Interviewer: Let's open on the surface this binder covers. The target is a CENP-V/GFA domain-containing protein from a eukaryote, and the binder is a nanobody. Both chains are numbered sequentially as shown.
Target sequence: MTTSIPDTPTFIPPNNSLTHDGWSNEDEATATCFCGKVQIVFPLKSPGLANTFLCNCTDCRKVTASMFATNFTTRDSHTRFSRGEDHLTLFVQDQTTTTGKNMINGFCKTCGTLMYRKSEGFEGMKFLRVGTVDDFKLHDTVLKPQHEQFVGCRVGWWSGVDDAKKYEKMME
Starting nanobody: EVQLVESGGGLVQAGGSLRLSCVASGIDIEDAVIAWYRQPPGNERDWVATINVDGTSYADSVKGRFTVSRDNAKNTLYLQMNSLEPEDTATYYCWDFWNFIWGQGTLVTVSS

Predicted complex (target, then binder):
């Protein structure tokens, strides 16, 4: 298994997967599945990092097995697998997306961690999952959701994300 | 501040053509991911097309009739609509995926 830790990492987060080799610096960070077999290196800056958002829709609840999904969008040209791209199982869905095109869900086939979603209506990008990001400080800072989607689907015991722009649907 | 302004809508006979413009400010259209949506009267917004650096995608209902292009010097997106049908009647919006920003929309009416 090949590690992609850079020669001069700014931060190596403690115990955030079974392999313990996640990292971040000023430009990039890692997202690792629970068992450590799949790791993605993603950008922390524009134009590679596009947006951050939380989705309350029922598809997101089902696919994450949680009451909402927390996501961020990255450009494929600025995103790479340091390992385990061939260790993903893909779940393809249609008919529930705003574009009518397939949504592809990439799971680690060993531990089931959802590593990304990808829309065929919006090629060249991935929707990564905030919870897979190894540097937990980024969860509260760079990756804090700035947009909250499907607020009408939000579970009744939770009031949503403070300061996020609210949407009844994906973008309105 | 990011802004998108659509124009070029109007009344057109079935079978005709229109070209819509989406002028951007506050972002560089060359690097942006912009989508065209349309809202038929009394209905939800429907996805029409997306353009980004890696290419374009189209809804099945418009494929072969609509083309998205851009003019980076004018920071403008275009939607060329050919072989228009009454079902294409809608307010057309452009949407910036990066910032979740809509334009104000431009109305297209296709008469039979």
């Amino acid at each position: 298994m090949t590690t992609s830790i850079p020669d001069t990492p700014t931060f190596i987060p403690p115990n955030n997967s079974l392999t313990h080799d996640g990292w971040s610096n000023e430009d990039e960070a890692t997202a690792t599945c629970f068992c450590g077999k799949v790791q993605i290196v993603f950008p922390l800056k524009s134009p590679g990092l596009a947006n951050t958002f939380l989705c309350n829709c029922t598809d997101c609840r089902k696919v994450t097995a949680s009451m909402f999904a927390t996501n961020f969008t990255t450009r494929d040209s600025h995103t790479r697998f340091s390992r385990g791209e061939d260790h993903l199982t893909l779940f393809v869905q249609d008919q529930t997306t705003t574009t009518g095109k397939n949504m592809i869900n990439g799971f680690c086939k060993t531990c089931g961690t959802l590593m990304y979603r990808k829309s065929e209506g919006f090629e060249g990008m991935k929707f990564l999952r905030v919870g897979t990001v190894d540097d937990f400080k980024l969860h509260d800072t760079v990756l804090k959701p700035q947009h909250e989607q499907f607020v009408g689907c939000r579970v009744g015991w939770w009031s949503g994300v403070d300061d996020a722009k609210k949407y009844e649907k994906m973008m309105e | 501040e990011v802004q998108l302004v659509e124009s070029g809508g109007g009344l057109v006979q079935a079978g005709g053509s229109l070209r819509l413009s989406c002028v951007a400010s506050g972002i560089d259209i060359e690097d942006a991911v912009i989508a065209w949506y349309r809202q038929p009267p009394g209905n939800e917004r429907d996805w029409v097309a997306t353009i980004n650096v890696d290419g374009t995608s189209y809804a099945d209902s418009v494929k072969g009739r609509f083309t998205v292009s851009r003019d980076n010097a004018k920071n403008t997106l275009y939607l060329q609509m050919n072989s228009l049908e009454p079902e294409d009647t809608a307010t057309y919006y452009c949407w910036d995926f990066w910032n979740f920003i809509w334009g104000q929309g431009t109305l297209v009416t296709v008469s039979s």
What does the covered surface look like?

Designer: It has a greasy centre with a charged rim. The target's F122, M125, F127 and M171 offer nonpolar surface, and its N51, H147 and Y167 line a neighbouring pocket. Around them sit the target's R75, K101, E123, K169 and E172. The nanobody's CDR3 fills the middle, with F97 and W95 on the greasy residues and F100 in the pocket. Its CDR2 lies along the target's G121 to G124, and its CDR1 reaches R75. Structures and outcomes alike come from computation, not the bench, so every binding effect here is a prediction.

Interviewer: The first round pairs two CDR2 substitutions, T50I/Y58W. Is binding increased, decreased or unchanged?

Designer: Decreased, by a large predicted margin, so the start remains the best design so far. The T50 side chain hydrogen-bonds to the backbone of the target's G121 and touches F122, while Y58 uses its own backbone to bond K101. With both changed, the model finds no reliable placement. One likely factor is that isoleucine has no hydroxyl to offer G121, though Y58W may share the blame.

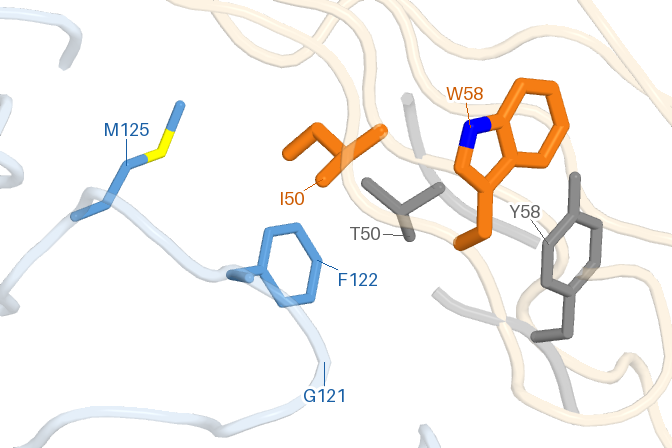
T50I/Y58W in close-up, with old side chains gray, new ones orange and the target's G121, F122 and M125 blue. Throughout, dashed lines are the polar contacts of just the one model drawn; the description keeps to bonds found in a majority of the models.

Interviewer: Next is D54S/Y58R/F97L, two changes in CDR2 and one in CDR3. Would you order it over the best design so far?

Designer: No, it is predicted to bind far worse, and nothing carries forward. D54 has only a faint contact with the target's G124. F97 does much more: it touches T73, F122, M125 and F127, and its backbone bonds N51. The new contacts can't be read, because the modelled complex has no dependable arrangement. Leucine is smaller than phenylalanine and lacks the ring, so it probably fills that greasy site less well, but the three changes aren't separated.

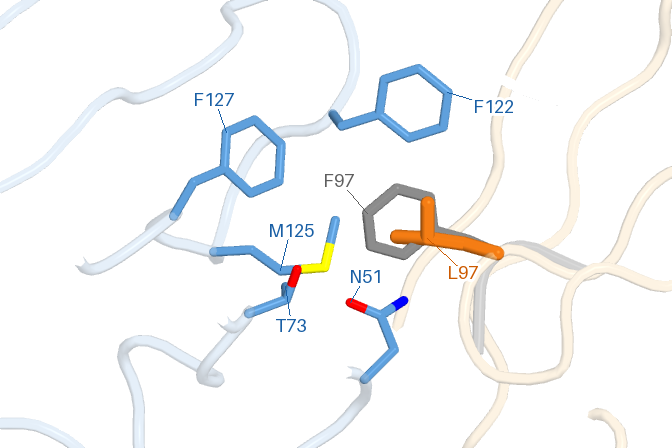
F97L, laid onto the earlier design's pose, beside the target's N51, T73, F122, M125 and F127.

Interviewer: T50V/D54F/F100I touches CDR2 twice and CDR3 once. Is the interaction likely to be reinforced?

Designer: No, it is likely undermined, with a large predicted loss, and the starting design stays in place. F100 sits against the target's N51, H147, Q149 and Y167, and T50 holds G121 as before. Again no trustworthy pose emerges. Valine is close to threonine in size but has no hydroxyl, so losing the G121 bond may contribute. How much comes from F100I or D54F is unknown.

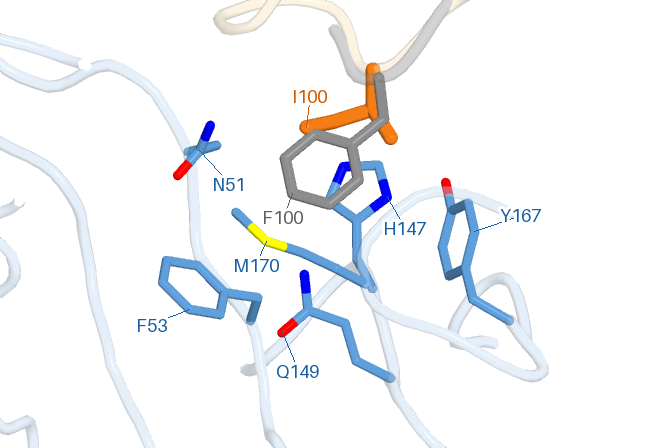
F100I, laid onto the earlier design's pose, beside the target's N51, F53, H147, Q149, Y167 and M170.

Interviewer: Then S57N/W95K/F97L, one change in CDR2 and two in CDR3. Does it compromise binding relative to the best design so far?

Designer: Yes, severely, by the prediction, so it is dropped. S57 rests on the target's G121, W95 covers F122 and M171, and F97 fills the greasy centre. The model can't place the altered binder with confidence. W95K swaps a broad aromatic for a charged chain facing nonpolar residues, a plausible source of trouble, though the round doesn't isolate it.

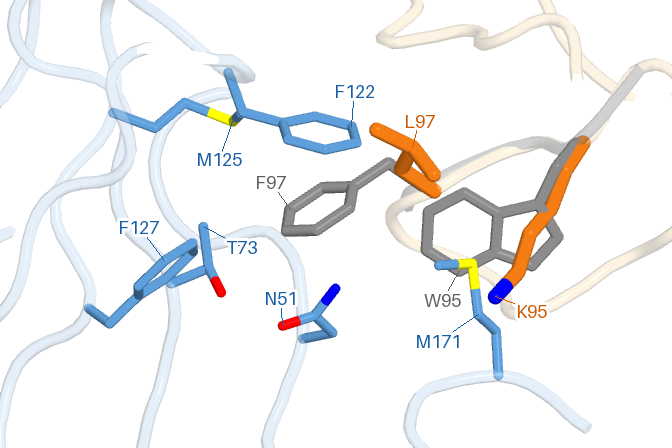
F97L/W95K, laid onto the earlier design's pose, beside the target's N51, T73, F122, M125, F127 and M171.

Interviewer: A32N/W98N puts an asparagine in CDR1 and another in CDR3. Increased, decreased or unchanged?

Designer: Increased: the model predicts a plain gain, and both substitutions carry forward. Position 32 stays at the edge of the target's R75. W98 touches A50, R75 and M125, whereas N98 keeps only A50. Elsewhere, the binder's D31 picks up P47, V53 picks up R75 and F97 picks up N51, while F97 lets go of M125 and A35 of F122. That mixed ledger doesn't really explain the gain. It does suggest the bulk of W98 isn't essential.

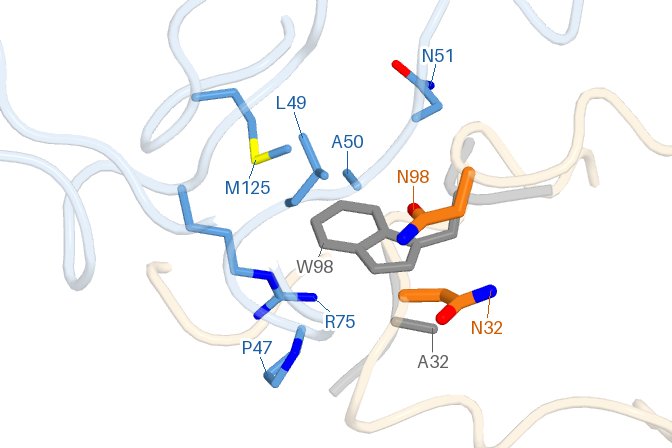
W98N/A32N beside the target's P47, L49, A50, N51, R75 and M125.

Interviewer: On that design comes E30D/V33I/S57T, two CDR1 changes and one in CDR2. Better or worse, if I'm choosing what to order?

Designer: Better, by a plain predicted margin, and all three are kept. D30 now bonds the target's R75 through its backbone, where E30 was only nearby. I33 holds the same F122 and M125 that V33 did. T57 stays on G121, adds a side-chain bond to that residue's backbone, and reaches E123. Threonine's extra methyl may help it cover more surface than serine, but the credit belongs to the three together.

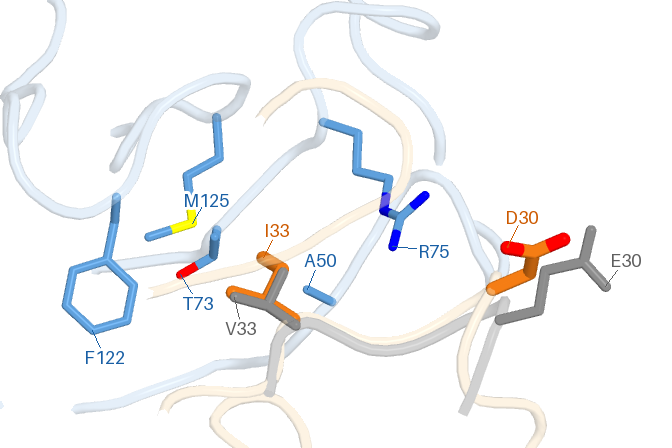
V33I/E30D beside the target's A50, T73, R75, F122 and M125.

Interviewer: D31P/N32G/T57K changes two CDR1 neighbours and the new threonine. Is the interaction likely reinforced?

Designer: No, likely undermined, and the predicted drop is large. The best design so far is unchanged. P31 keeps D31's contacts with the target's P47 and R75, but G32 loses N32's backbone bond to R75. K57 still touches E123 yet gives up G121 entirely. Lysine's charge is opposite to that of E123, but the model shows no salt bridge, so it may not repay the lost threonine bond.

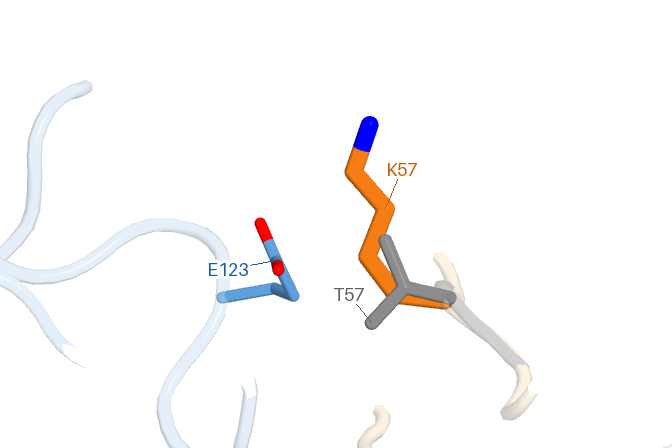
T57K beside the target's E123, with the old binder laid onto the new pose.

Interviewer: V53E/F100M is one change in CDR2 and one in CDR3. Does it compromise binding?

Designer: Yes, the prediction is plainly worse, though not drastically, and neither change is adopted. E53 looks good by itself: it keeps V53's contact with the target's R75, adds a salt bridge there and bonds S77. M100 holds H147 and Y167 but loses the F53 and Q149 that F100 touched. The thinner pocket contact may outweigh the new charge pairing.

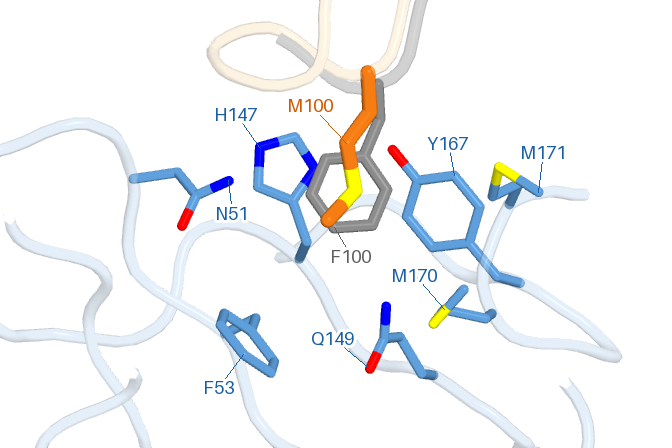
F100M beside the target's N51, F53, H147, Q149, Y167, M170 and M171.

Interviewer: D54Y/T57R/F97E has two CDR2 changes and one in CDR3. Increased, decreased or unchanged?

Designer: Decreased, with a large predicted loss, so it goes no further. D54 touches the target's G124, T57 holds G121 and E123, and F97 sits among T73, M125 and F127. The variant has no pose worth reading. The likeliest single problem is F97E, which puts a negative charge into nonpolar surroundings, but all three changed at once.

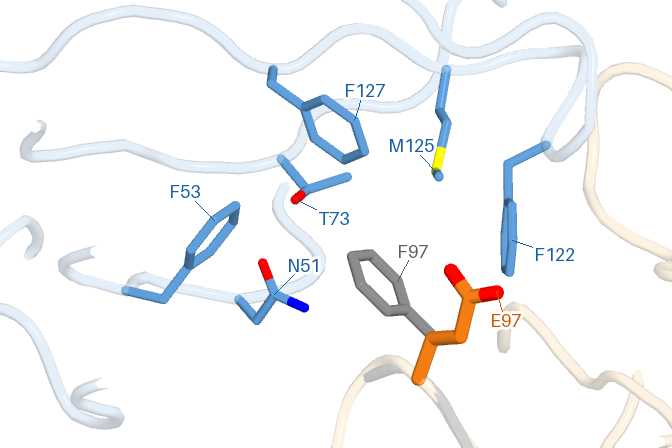
F97E, laid onto the earlier design's pose, beside the target's N51, F53, T73, F122, M125 and F127.

Interviewer: T50L/W95V/F100Q covers one CDR2 and two CDR3 positions. Does it bind better or worse than the best design so far?

Designer: Far worse, as predicted, and the best design stands. T50 bonds G121 on the target, W95 covers F122 and M171, and F100 touches F53, H147, Q149 and Y167. The model can't settle the new complex. Valine is much smaller than tryptophan, so it probably leaves F122 and M171 poorly covered, with the other two changes possibly adding to the damage.

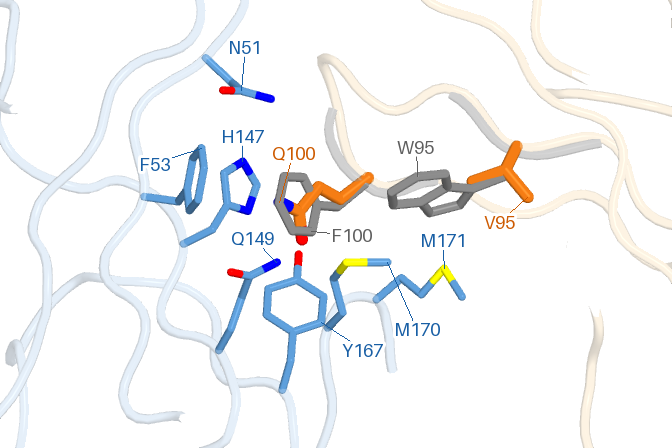
F100Q/W95V, laid onto the earlier design's pose, beside the target's N51, F53, H147, Q149, Y167, M170 and M171.

Interviewer: With D54E/F97I/F100V, CDR2 keeps its charge and CDR3 changes two phenylalanines. Likely reinforced?

Designer: No, likely undermined, and by a large predicted amount. Nothing is retained. F97 and F100 fill neighbouring sites on the target, one around M125 and F127, the other around H147 and Y167. Isoleucine and valine are nonpolar too, but smaller and without a ring, so both sites are probably underfilled. No credible pose exists to confirm that.

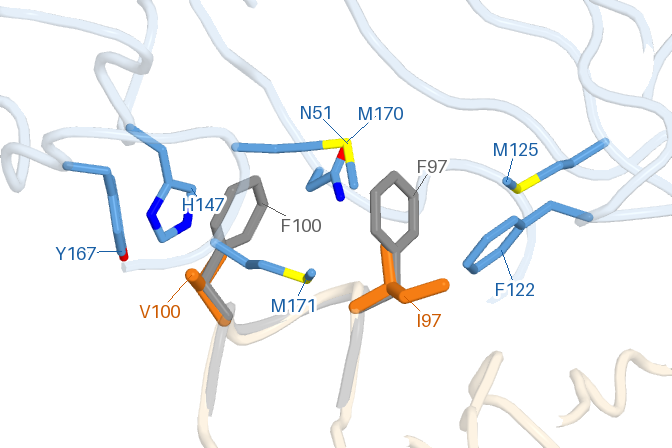
F100V/F97I, laid onto the earlier design's pose, beside the target's N51, F122, M125, H147, Y167, M170 and M171.

Interviewer: V53E/G55I/F100M repeats an earlier pair and adds a CDR2 change. Does it compromise binding relative to the best design so far?

Designer: No, it's a plain predicted improvement, and all three carry forward. E53 again pairs with the target's R75 and bonds S77. M100 now keeps F53, H147 and Y167, losing only Q149. G55 had no steady contact, while I55 rests against E123, and the binder's N52 gains bonds to R75 and to the backbone of G124. Since V53E/F100M alone is predicted to lose, G55I makes the difference in this setting, perhaps by covering surface that glycine leaves bare.

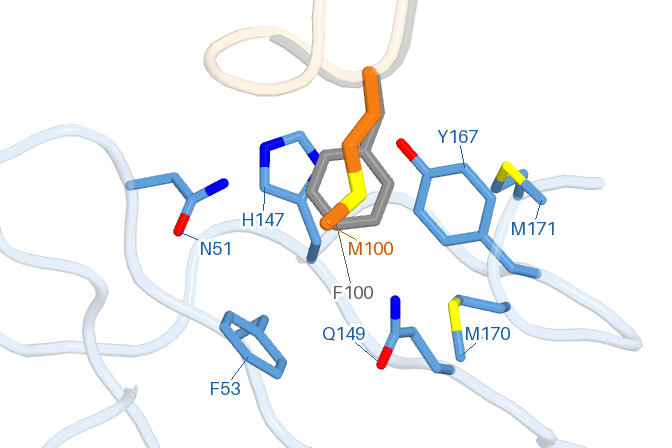
F100M beside the target's N51, F53, H147, Q149, Y167, M170 and M171.

Interviewer: D31P/T50S makes one change in CDR1 and one in CDR2. Increased, decreased or unchanged?

Designer: Decreased, plainly but not drastically, in the model's estimate, so both are left out. P31 and S50 each keep the contacts of the residue they replace, including S50's side-chain bond to the target's G121. The losses are next door: N32's backbone bond to R75 and E53's packing against R75. Proline's stiffness may disturb the loop, though the contacts don't settle which change matters more.

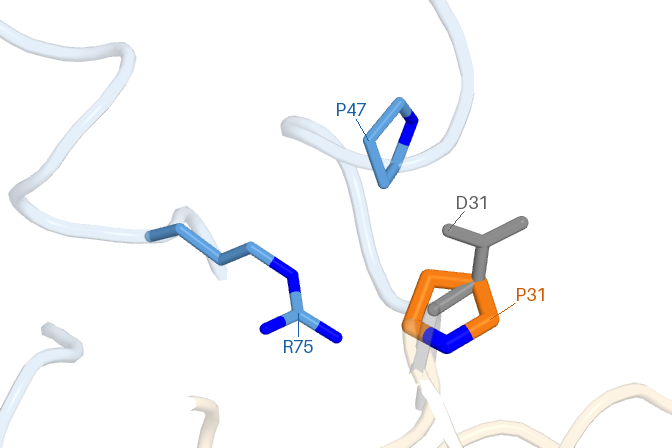
D31P beside the target's P47 and R75.

Interviewer: D31T/F97K again takes one CDR1 and one CDR3 position. Better or worse than the best design so far?

Designer: Far worse, by prediction, and the design doesn't move. T31 keeps the backbone bond to the target's R75 but loses P47. K97 keeps its backbone bond to N51 and still touches F122, M125 and F127, so contact alone isn't the issue. A likely reason is that a charged lysine is a poor match for those nonpolar residues. N32 also loses its bond to R75, so D31T may matter too.

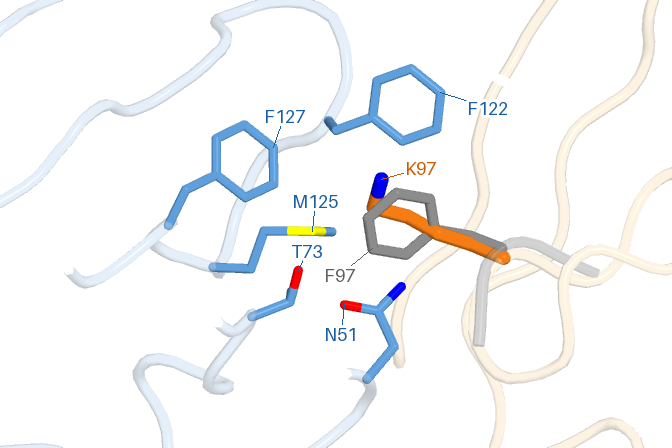
F97K beside the target's N51, T73, F122, M125 and F127.

Interviewer: N52D/T57D adds two acids in CDR2. Is the interaction likely reinforced?

Designer: No, likely undermined, again with a large predicted loss, and neither is kept. D52 gains a salt bridge with the target's R75 but drops N52's side-chain bonds to the backbone of E123 and G124. D57 loses T57's contacts and sits close to E123. Two negative charges there should repel, which probably hurts, though N52D isn't cleared.

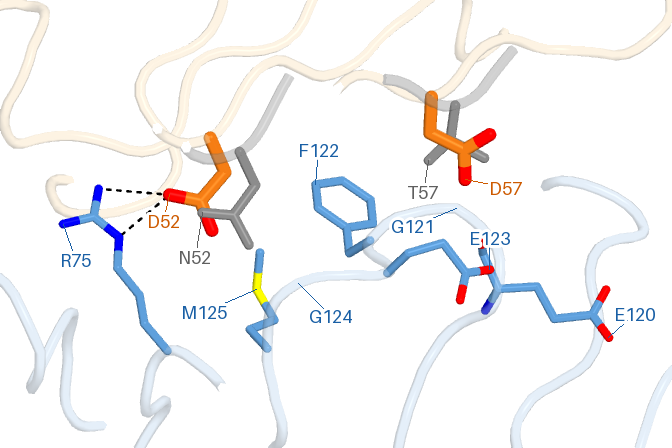
N52D/T57D beside the target's R75, E120, G121, F122, E123, G124 and M125.

Interviewer: Last is T50I/N52E/E53S, all in CDR2. Does it compromise binding?

Designer: Yes, heavily, in the prediction, and it is set aside. I50 still touches the target's F122 but can't make T50's bond to G121. E52 reaches R75 and S77 but loses E123 and G124, and S53 gives up the salt bridge to R75. The whole pose shifts, so the lost polar bonds are a reasonable but shared explanation.

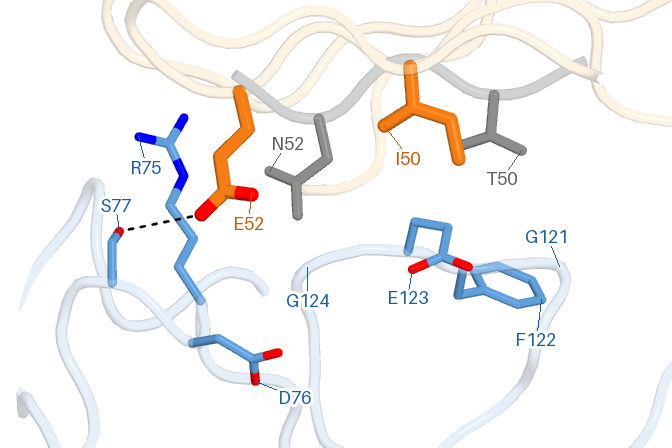
N52E/T50I beside the target's R75, D76, S77, G121, F122, E123 and G124.

Interviewer: Which design finishes best?

Designer: The one carrying E30D/A32N/V33I/V53E/G55I/S57T/W98N/F100M, predicted to bind far better than the start.
Best design: EVQLVESGGGLVQAGGSLRLSCVASGIDIDDNIIAWYRQPPGNERDWVATINEDITTYADSVKGRFTVSRDNAKNTLYLQMNSLEPEDTATYYCWDFNNMIWGQGTLVTVSS

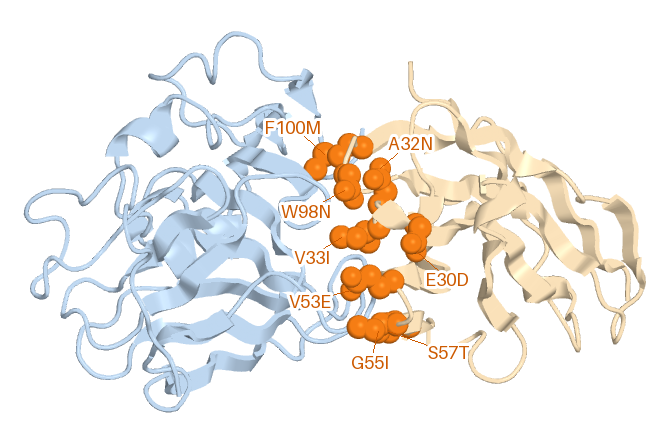
The whole final complex, with the target pale blue, the binder pale orange and the side chains that differ from the start as orange spheres.

Interviewer: So what does this target want from a binder?

Designer: The predictions favor large nonpolar side chains in the middle. Keep an aromatic at 97 for the target's M125 and F127: leucine, isoleucine, glutamate and lysine all appear only in heavily losing rounds, always with company. Keep W95 over F122 and M171, since lysine and valine fare no better. Position 100 tolerates methionine when I55 is present, while isoleucine, valine and glutamine sit in losing combinations.

In CDR2, favor a side chain at 50 that can bond G121. Isoleucine, valine and leucine can't, and even serine, which can, comes in a losing pair. Threonine suits 57, whereas an acid there faces E123. Keep N52 for the backbone of E123 and G124, and place an acid at 53 for R75, supported by isoleucine at 55. Y58 is best left alone, as both replacements sit in losing rounds.

In CDR1, D31 looks worth keeping, and 98 doesn't need a tryptophan. At the rim, E44, R45 and D60 pair with the target's K169, E172 and K101. Those three are never varied, so their value is inferred from contacts alone.